# Mutating a nanobody against a bacterial ABM domain-containing protein

The target, a bacterial ABM domain-containing protein: MGKVILTVQYDVKNEKRTDYLATVDKLKTHYATNQYVSYSVYEQRGKQNSFAEIILAHSEVAYKKFEESEDETADQLTAQLAEYIEGKTRYTTYIETK

The starting binder, a 124-residue nanobody: QVQLVESGGGLVQAGGSLRLSCAASGRPFRVFVTGWFRQAPGKEREFVAAITTYGGTTYYADSVKGRFTISRDNAKNTVYLQMNSLKPEDTAVYYCAAGGALSNFRDPDYYSYWGQGTQVTVSS

The site spans target helices and neighbouring strands, and the nanobody's CDR1 lies at its centre. Binder Phe29 sits among target Leu6, Val8, Ile55 and Phe66, while binder Arg27 and Arg30 form salt bridges to target Asp75 and Glu53. Binder Phe32, Tyr54 and Leu102 cover the helical surface from Asp75 to Ala82, and the end of CDR3 runs along target Gly87 to Tyr91. Numbering is sequential along each chain, with no antibody scheme applied.

All structures and binding effects here come from prediction, and none from the bench. Each mutant is made from, and compared with, the best design so far, the incumbent.

## V31F/Y54V

V31F/Y54V is expected to be a weaker binder than the starting design. Val31 in CDR1 rests against target Tyr91, and Tyr54 in CDR2 lies across target Asp75, Thr78 and Ala79. The mutant has no reliable placement. A phenylalanine may crowd Tyr91, and a valine may be too short to cover the helix, but the pair cannot tell us which matters.

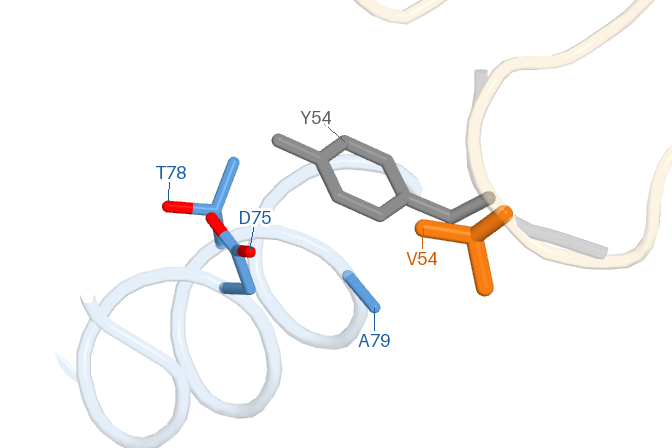
Y54V laid onto the earlier pose by target Asp75, Thr78 and Ala79, with the old side chain gray, the new one orange and target residues blue. Dashes in these pictures mark polar contacts in a single prediction; the text follows the consensus of the predictions, so the two can differ.

## F29L

F29L scores far below the incumbent. The CDR1 phenylalanine occupies the hydrophobic patch made by target Leu6, Val8, Ile55 and Phe66, and with leucine the model finds no convincing complex. Leucine is nonpolar too, but smaller and branched, so it probably fills this space less well than a flat ring.

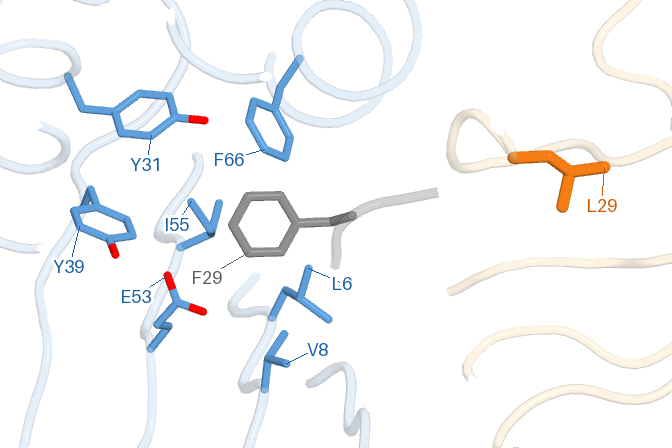
F29L superposed on the earlier pose, among target residues including Leu6, Val8, Ile55 and Phe66.

## F32L/Y110L

F32L/Y110L is predicted to impair binding severely. Phe32 in CDR1 touches target Thr78, Ala82 and Ile85, while Tyr110 in CDR3 leans on the target loop at Gly87 and Lys88. Both rings give way to a smaller side chain, and the docking becomes uncertain. Lost surface coverage is a plausible cause, at either position or both.

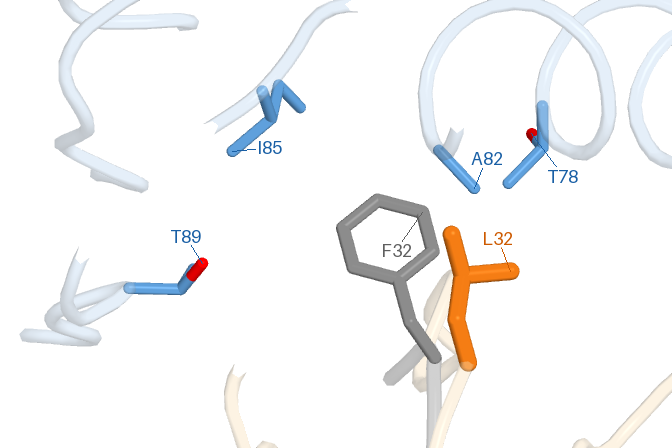
F32L overlaid on the earlier pose, with target Thr78, Ala82, Ile85 and Thr89.

## F29K

F29K scores about level with the incumbent, which stays in place. The lysine gives up the ring's contacts with target Leu6, Val8 and Ile55. Instead it lies along Phe66 and Glu67 and hydrogen-bonds to the backbone of Phe66 and Ser69, while binder Arg30 loses touch with target Leu81. Backbone carbonyls where a helix ends are good partners for an ammonium group, so these bonds may offset the lost packing in a way leucine cannot.

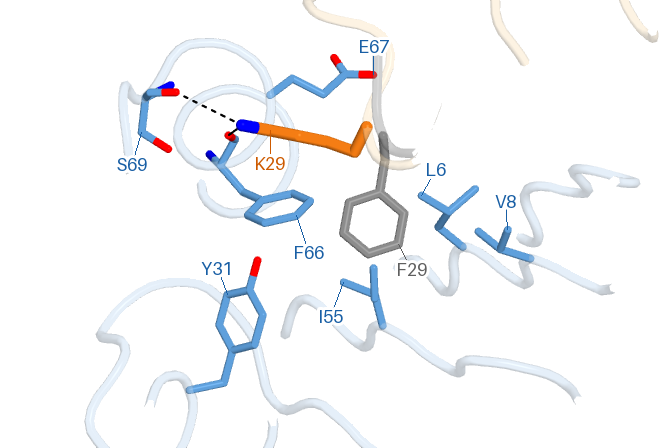
F29K with target residues including Leu6, Val8, Phe66, Glu67 and Ser69.

## F29L/Y113S

F29L/Y113S is expected to be a much weaker binder. It combines the leucine at the hydrophobic patch with removal of the CDR3 ring that contacts target Tyr91, and no trustworthy pose emerges. F29L alone already produces a large drop, so we learn little about the serine.

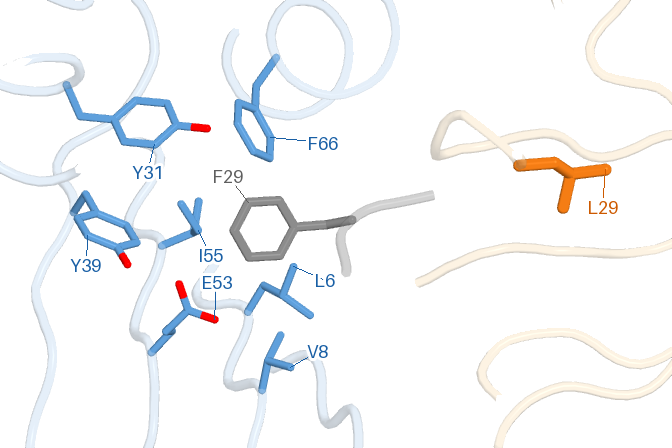
F29L from the double mutant, set on the earlier pose near target Leu6, Val8, Ile55 and Phe66.

## Y113D

Y113D scores below the incumbent. Here the tyrosine that packs against target Tyr91 is changed on its own, and the model can no longer place the binder with confidence. A short carboxylate is a poor substitute for ring-to-ring contact, and it is probably costly to shield from water beside an aromatic side chain.

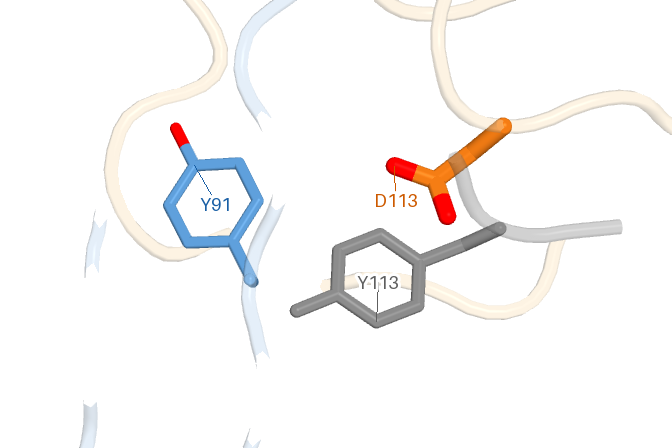
Y113D beside target Tyr91.

## S112F

S112F is predicted to impair binding. Ser112 in CDR3 hydrogen-bonds to the backbone of target Thr89 and sits against Tyr91. Phenylalanine removes the hydroxyl and adds considerable bulk close to the target's main chain. Either could account for the poorly defined complex that results.

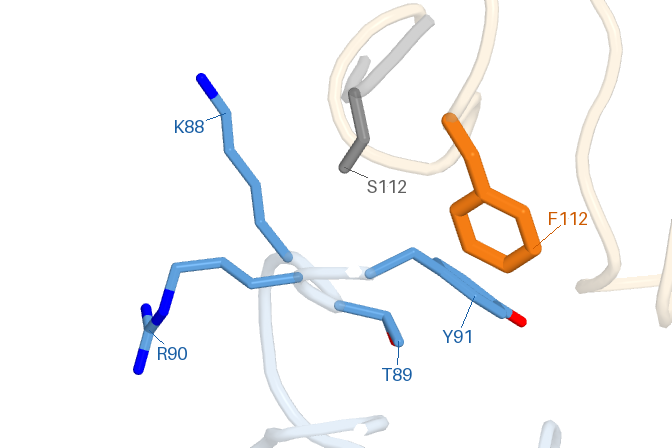
S112F next to target Lys88, Thr89, Arg90 and Tyr91.

## L102S

L102S is expected to be a stronger binder and becomes the incumbent. Leu102 in CDR3 touches target Ala82, whereas the serine makes no consistent contact with the target, so the contacts do not explain the gain. Perhaps a small polar residue suits this edge of the interface or lets the loop settle more easily. The following mutants all carry Ser102.

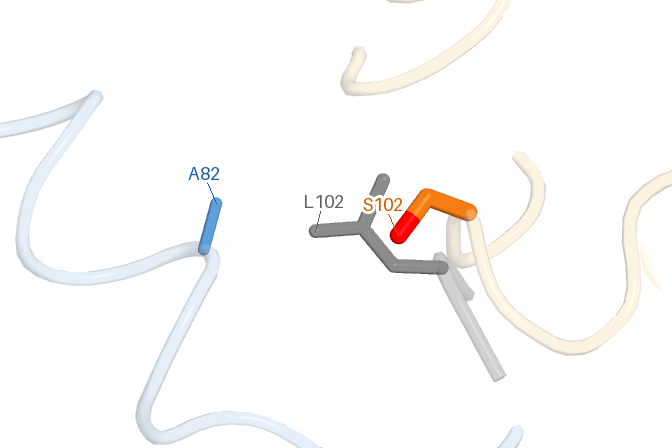
L102S near target Ala82.

## F32P

F32P scores far below the new incumbent. The phenylalanine reaches target Thr78, Ala82 and Ile85, and with proline the binding mode is unresolved. Proline has much less reach, lacks an amide hydrogen and restricts the backbone, which may be more than CDR1 can accommodate in this design.

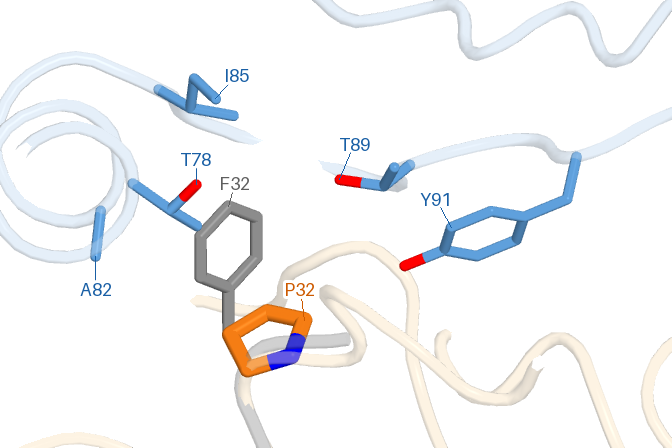
F32P placed on the earlier pose, facing target Thr78, Ala82, Ile85, Thr89 and Tyr91.

## F29W

F29W is predicted to impair binding sharply. Tryptophan keeps an aromatic ring for the patch at target Leu6, Val8, Ile55 and Phe66, yet gives no dependable pose. Taken with leucine, this suggests that a nonpolar residue here must closely match the shape of phenylalanine. Lysine presumably escapes that requirement by making different contacts.

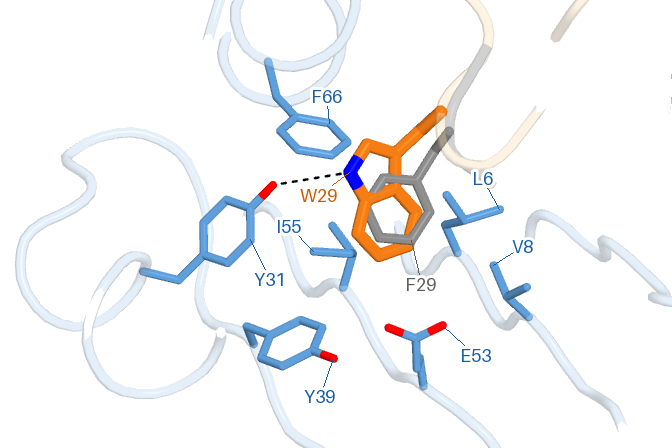
F29W among target residues including Leu6, Val8, Tyr31, Ile55 and Phe66.

## V31E/F32L

V31E/F32L is expected to be a far weaker binder. It puts a carboxylate where Val31 meets target Tyr91 and shrinks the ring lying on target Thr78, Ala82 and Ile85. The model does not settle on a complex. Extra negative charge seems ill suited to this already acidic site, although its effect cannot be separated from that of the leucine.

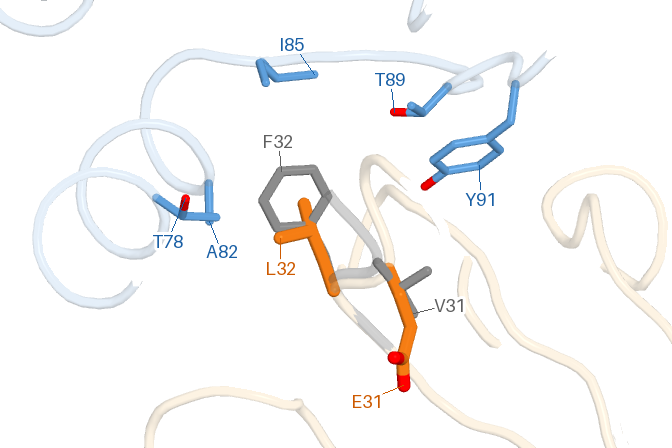
V31E/F32L superposed on the earlier pose, with target Thr78, Ala82, Ile85, Thr89 and Tyr91.

## G99A

G99A scores below the incumbent. Gly99, near the start of CDR3, only grazes target Tyr91, yet one added methyl group leaves the placement in doubt. So slight a contact explains little. There may be no room for a side chain, or the loop may need backbone angles that favor glycine.

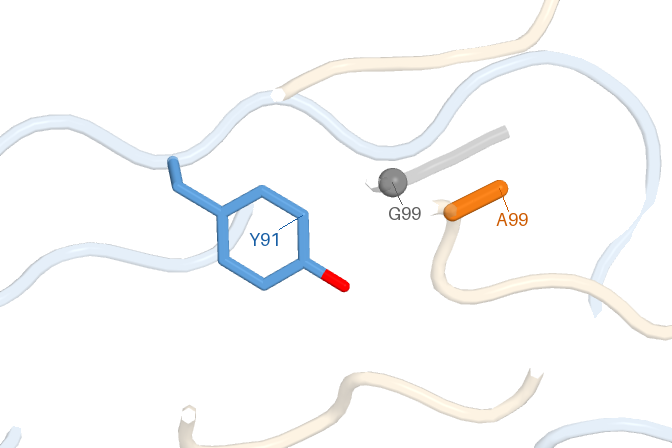
G99A beside target Tyr91.

## R30N/S112R

R30N/S112R is predicted to impair binding heavily. Arg30 packs against target Val8, Glu53 and Leu81, forms a salt bridge with Glu53, and hydrogen-bonds to Thr78 and, through a backbone bond, to Tyr91. Asparagine has neither its length nor its charge. Meanwhile, a long arginine replaces the serine bonded to target Thr89. No credible pose remains, and either change could be responsible.

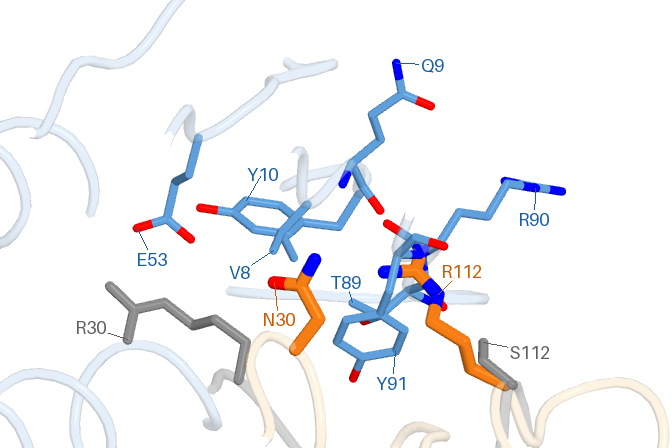
R30N/S112R overlaid on the earlier pose, with target residues including Val8, Glu53, Thr89 and Tyr91.

## R27A

R27A scores far below the incumbent. In the incumbent, this CDR1 arginine forms a salt bridge with target Asp75, a hydrogen bond to the backbone of Ser69, and a main-chain bond with Glu67. Alanine could in principle keep the main-chain bond, but the mutant fails to dock convincingly. That points to the long, charged side chain as an anchor on this acidic surface.

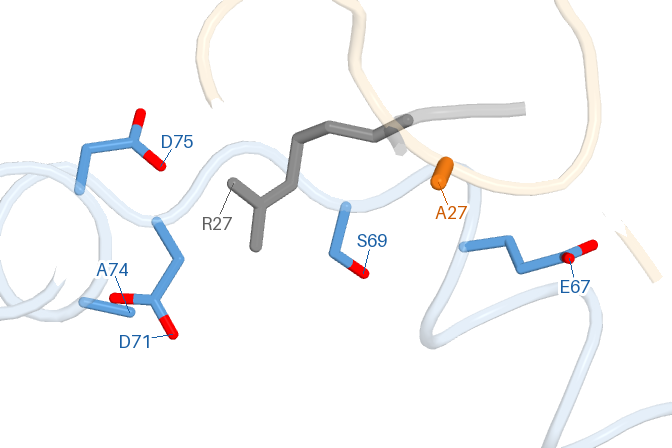
R27A set on the earlier pose, near target Glu67, Ser69, Asp71, Ala74 and Asp75.

## G26R/F32L

G26R/F32L is expected to be a weaker binder, though it retains a defined pose. In CDR1, Gly26 only brushes target Glu67, and the arginine makes a salt bridge to it. Leu32 keeps target Thr78 and exchanges Ala82 and Ile85 for Ala79. In CDR3, Ser102 gains a hydrogen bond to target Glu83, while Tyr110 touches Glu86 and bonds to the Gly87 backbone.

Against this, binder Arg27 loses its main-chain bond with Glu67, and Arg30 stops packing against Val8 and Glu53. The new peripheral contacts apparently do not make up for a loosened centre.

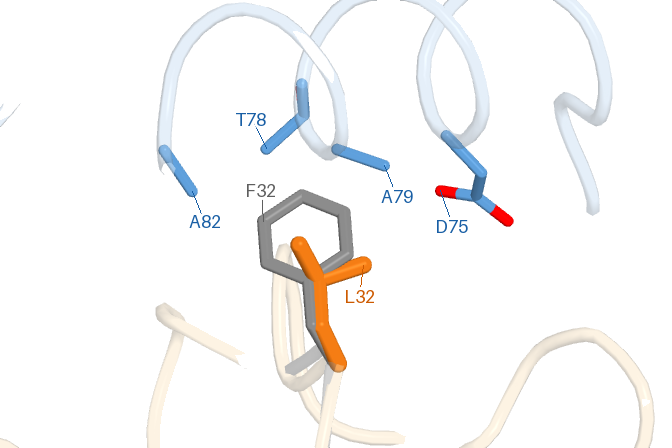
F32L with the old binder laid onto the new pose, by target Asp75, Thr78, Ala79 and Ala82.

## Y54S

Y54S is predicted to impair binding greatly. The CDR2 tyrosine spreads over target Asp75, Thr78 and Ala79, and with serine the binder's position becomes uncertain. Serine still offers a hydroxyl, so the ring's reach and broad face are probably what count. That fits the earlier mutant containing Val54 as well.

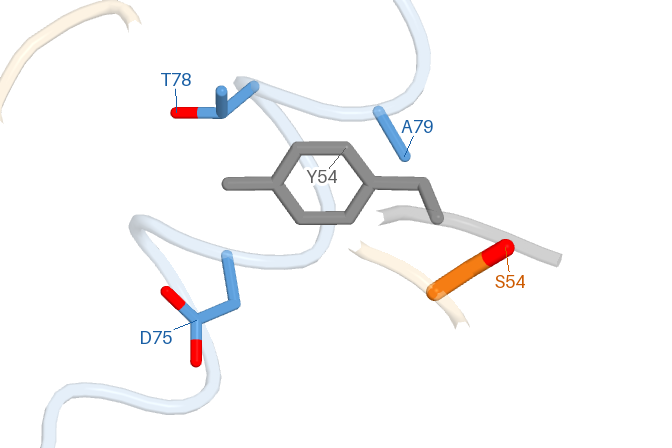
Y54S superposed on the earlier pose, over target Asp75, Thr78 and Ala79.

## R27M/V31M

R27M/V31M scores far below the incumbent. Met27 keeps much of the arginine's length but cannot reproduce its side-chain bonds to target Asp75 and Ser69. Met31 puts a longer, more flexible chain against target Tyr91. The complex is again ill defined. The result agrees with a need for charge at position 27, as R27A suggests, but Met31 may also contribute.

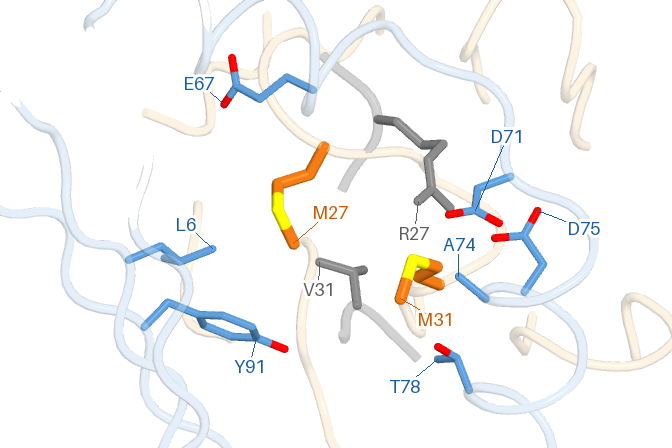
R27M/V31M placed on the earlier pose, with target residues including Glu67, Asp75, Thr78 and Tyr91.

## F29K again

F29K, now combined with Ser102, is expected to be a much stronger binder and becomes the incumbent. As before, the lysine trades target Leu6, Val8 and Ile55 for packing along Phe66 and Glu67 and hydrogen bonds to the backbone of Phe66 and Ser69.

This time the pose shifts. Binder Arg30 gains contact with target Tyr91, Phe32 with Ala79, and Tyr54 hydrogen-bonds to Asp75. Arg27 loses its Asp75 salt bridge and its main-chain bond with Glu67, and Arg30 no longer packs against Glu53.

The two F29K mutants differ only at position 102, so the lysine's predicted benefit depends on that distant residue. Its own contacts are the same in both and cannot explain the difference. Possibly removing Leu102 frees the binder to take up the new position.

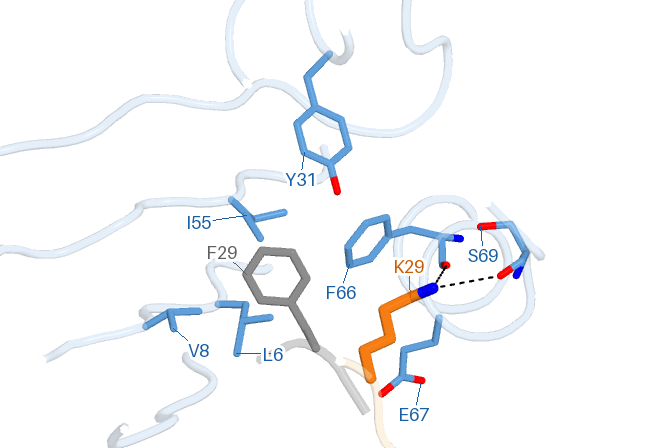
F29K on the Ser102 background, with target residues including Ile55, Phe66, Glu67 and Ser69.

## F32P/A101S

F32P/A101S is predicted to improve binding further, and both mutations are kept. Pro32 holds the phenylalanine's contacts with target Thr78 and Ala82 but lets go of Ala79. In CDR3, Ala101 scarcely reaches target Ala82 and Glu83, whereas the serine packs against Ala82 and hydrogen-bonds to Glu83. Binder Arg30 exchanges packing for hydrogen bonds at Thr78 and Tyr91 and picks up Ile55, while Tyr54 loses its bond to Asp75.

The earlier F32P mutant scores very poorly, but it has neither Lys29 nor Ser101. The shifted pose may suit a compact residue at 32, or the serine's new bond may outweigh a cost from proline. Neither mutation can be credited alone.

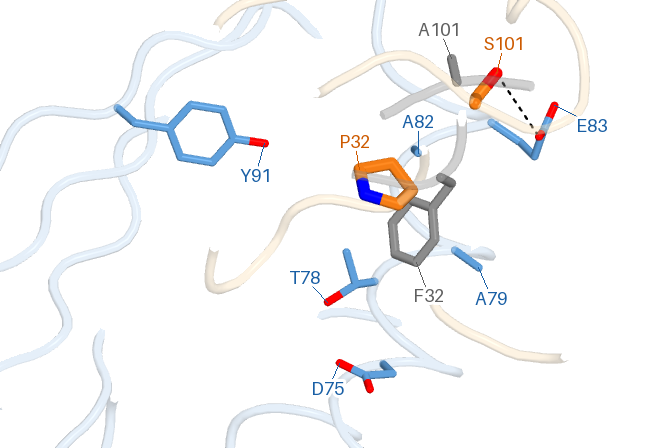
F32P/A101S with target Asp75, Thr78, Ala79, Ala82, Glu83 and Tyr91.

## The resulting design

The best design overall is F29K/F32P/A101S/L102S, which scores far above the start and has a confidently predicted interface.

Its sequence is: QVQLVESGGGLVQAGGSLRLSCAASGRPKRVPVTGWFRQAPGKEREFVAAITTYGGTTYYADSVKGRFTISRDNAKNTVYLQMNSLKPEDTAVYYCAAGGSSSNFRDPDYYSYWGQGTQVTVSS

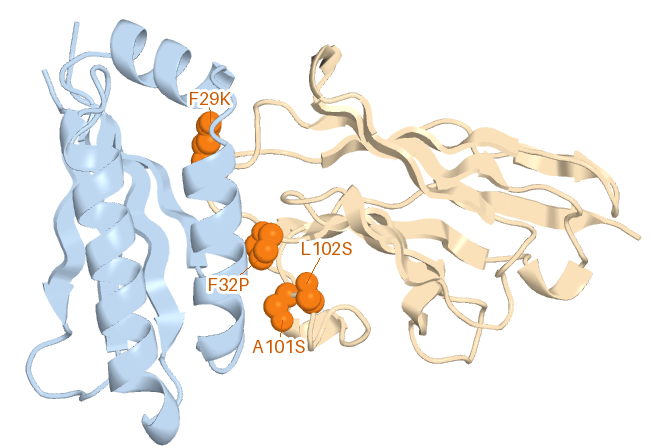
The whole final complex, with the target pale blue, the binder pale orange and the side chains that differ from the start as orange spheres.

## What this target wants from a binder

The predictions favor a positively charged CDR1 facing the target's acidic residues. In the final model, binder Arg27 pairs with target Glu70 and bonds to the Ser69 backbone, Lys29 bonds to the backbone of Phe66 and Ser69, and Arg30 pairs with Glu53 while packing against Val8 and Ile55. Lysine outscores phenylalanine at 29 only once Ser102 is present.

Along the target's helical face, they favor a broad ring at binder position 54, finally lying on Glu72, Asp75 and Gln76, and small polar residues at 101 to 103, where serines hydrogen-bond to Glu83 through side chains or backbone. Position 32 covers Thr78 and Ala82, with proline supported only alongside Lys29 and Ser101.

Around target Tyr91, they favor keeping glycine at binder position 99, a small hydrogen-bonding residue at 112 for the Thr89 backbone, and an aromatic ring at 113. Val31 and Tyr110 also keep their places at the interface, although neither is mutated alone.

The changes to avoid, by these predictions, are removing the charge at 27, leucine or tryptophan at 29, a small residue at 54, added bulk at 99 or 112, and an acid at 113.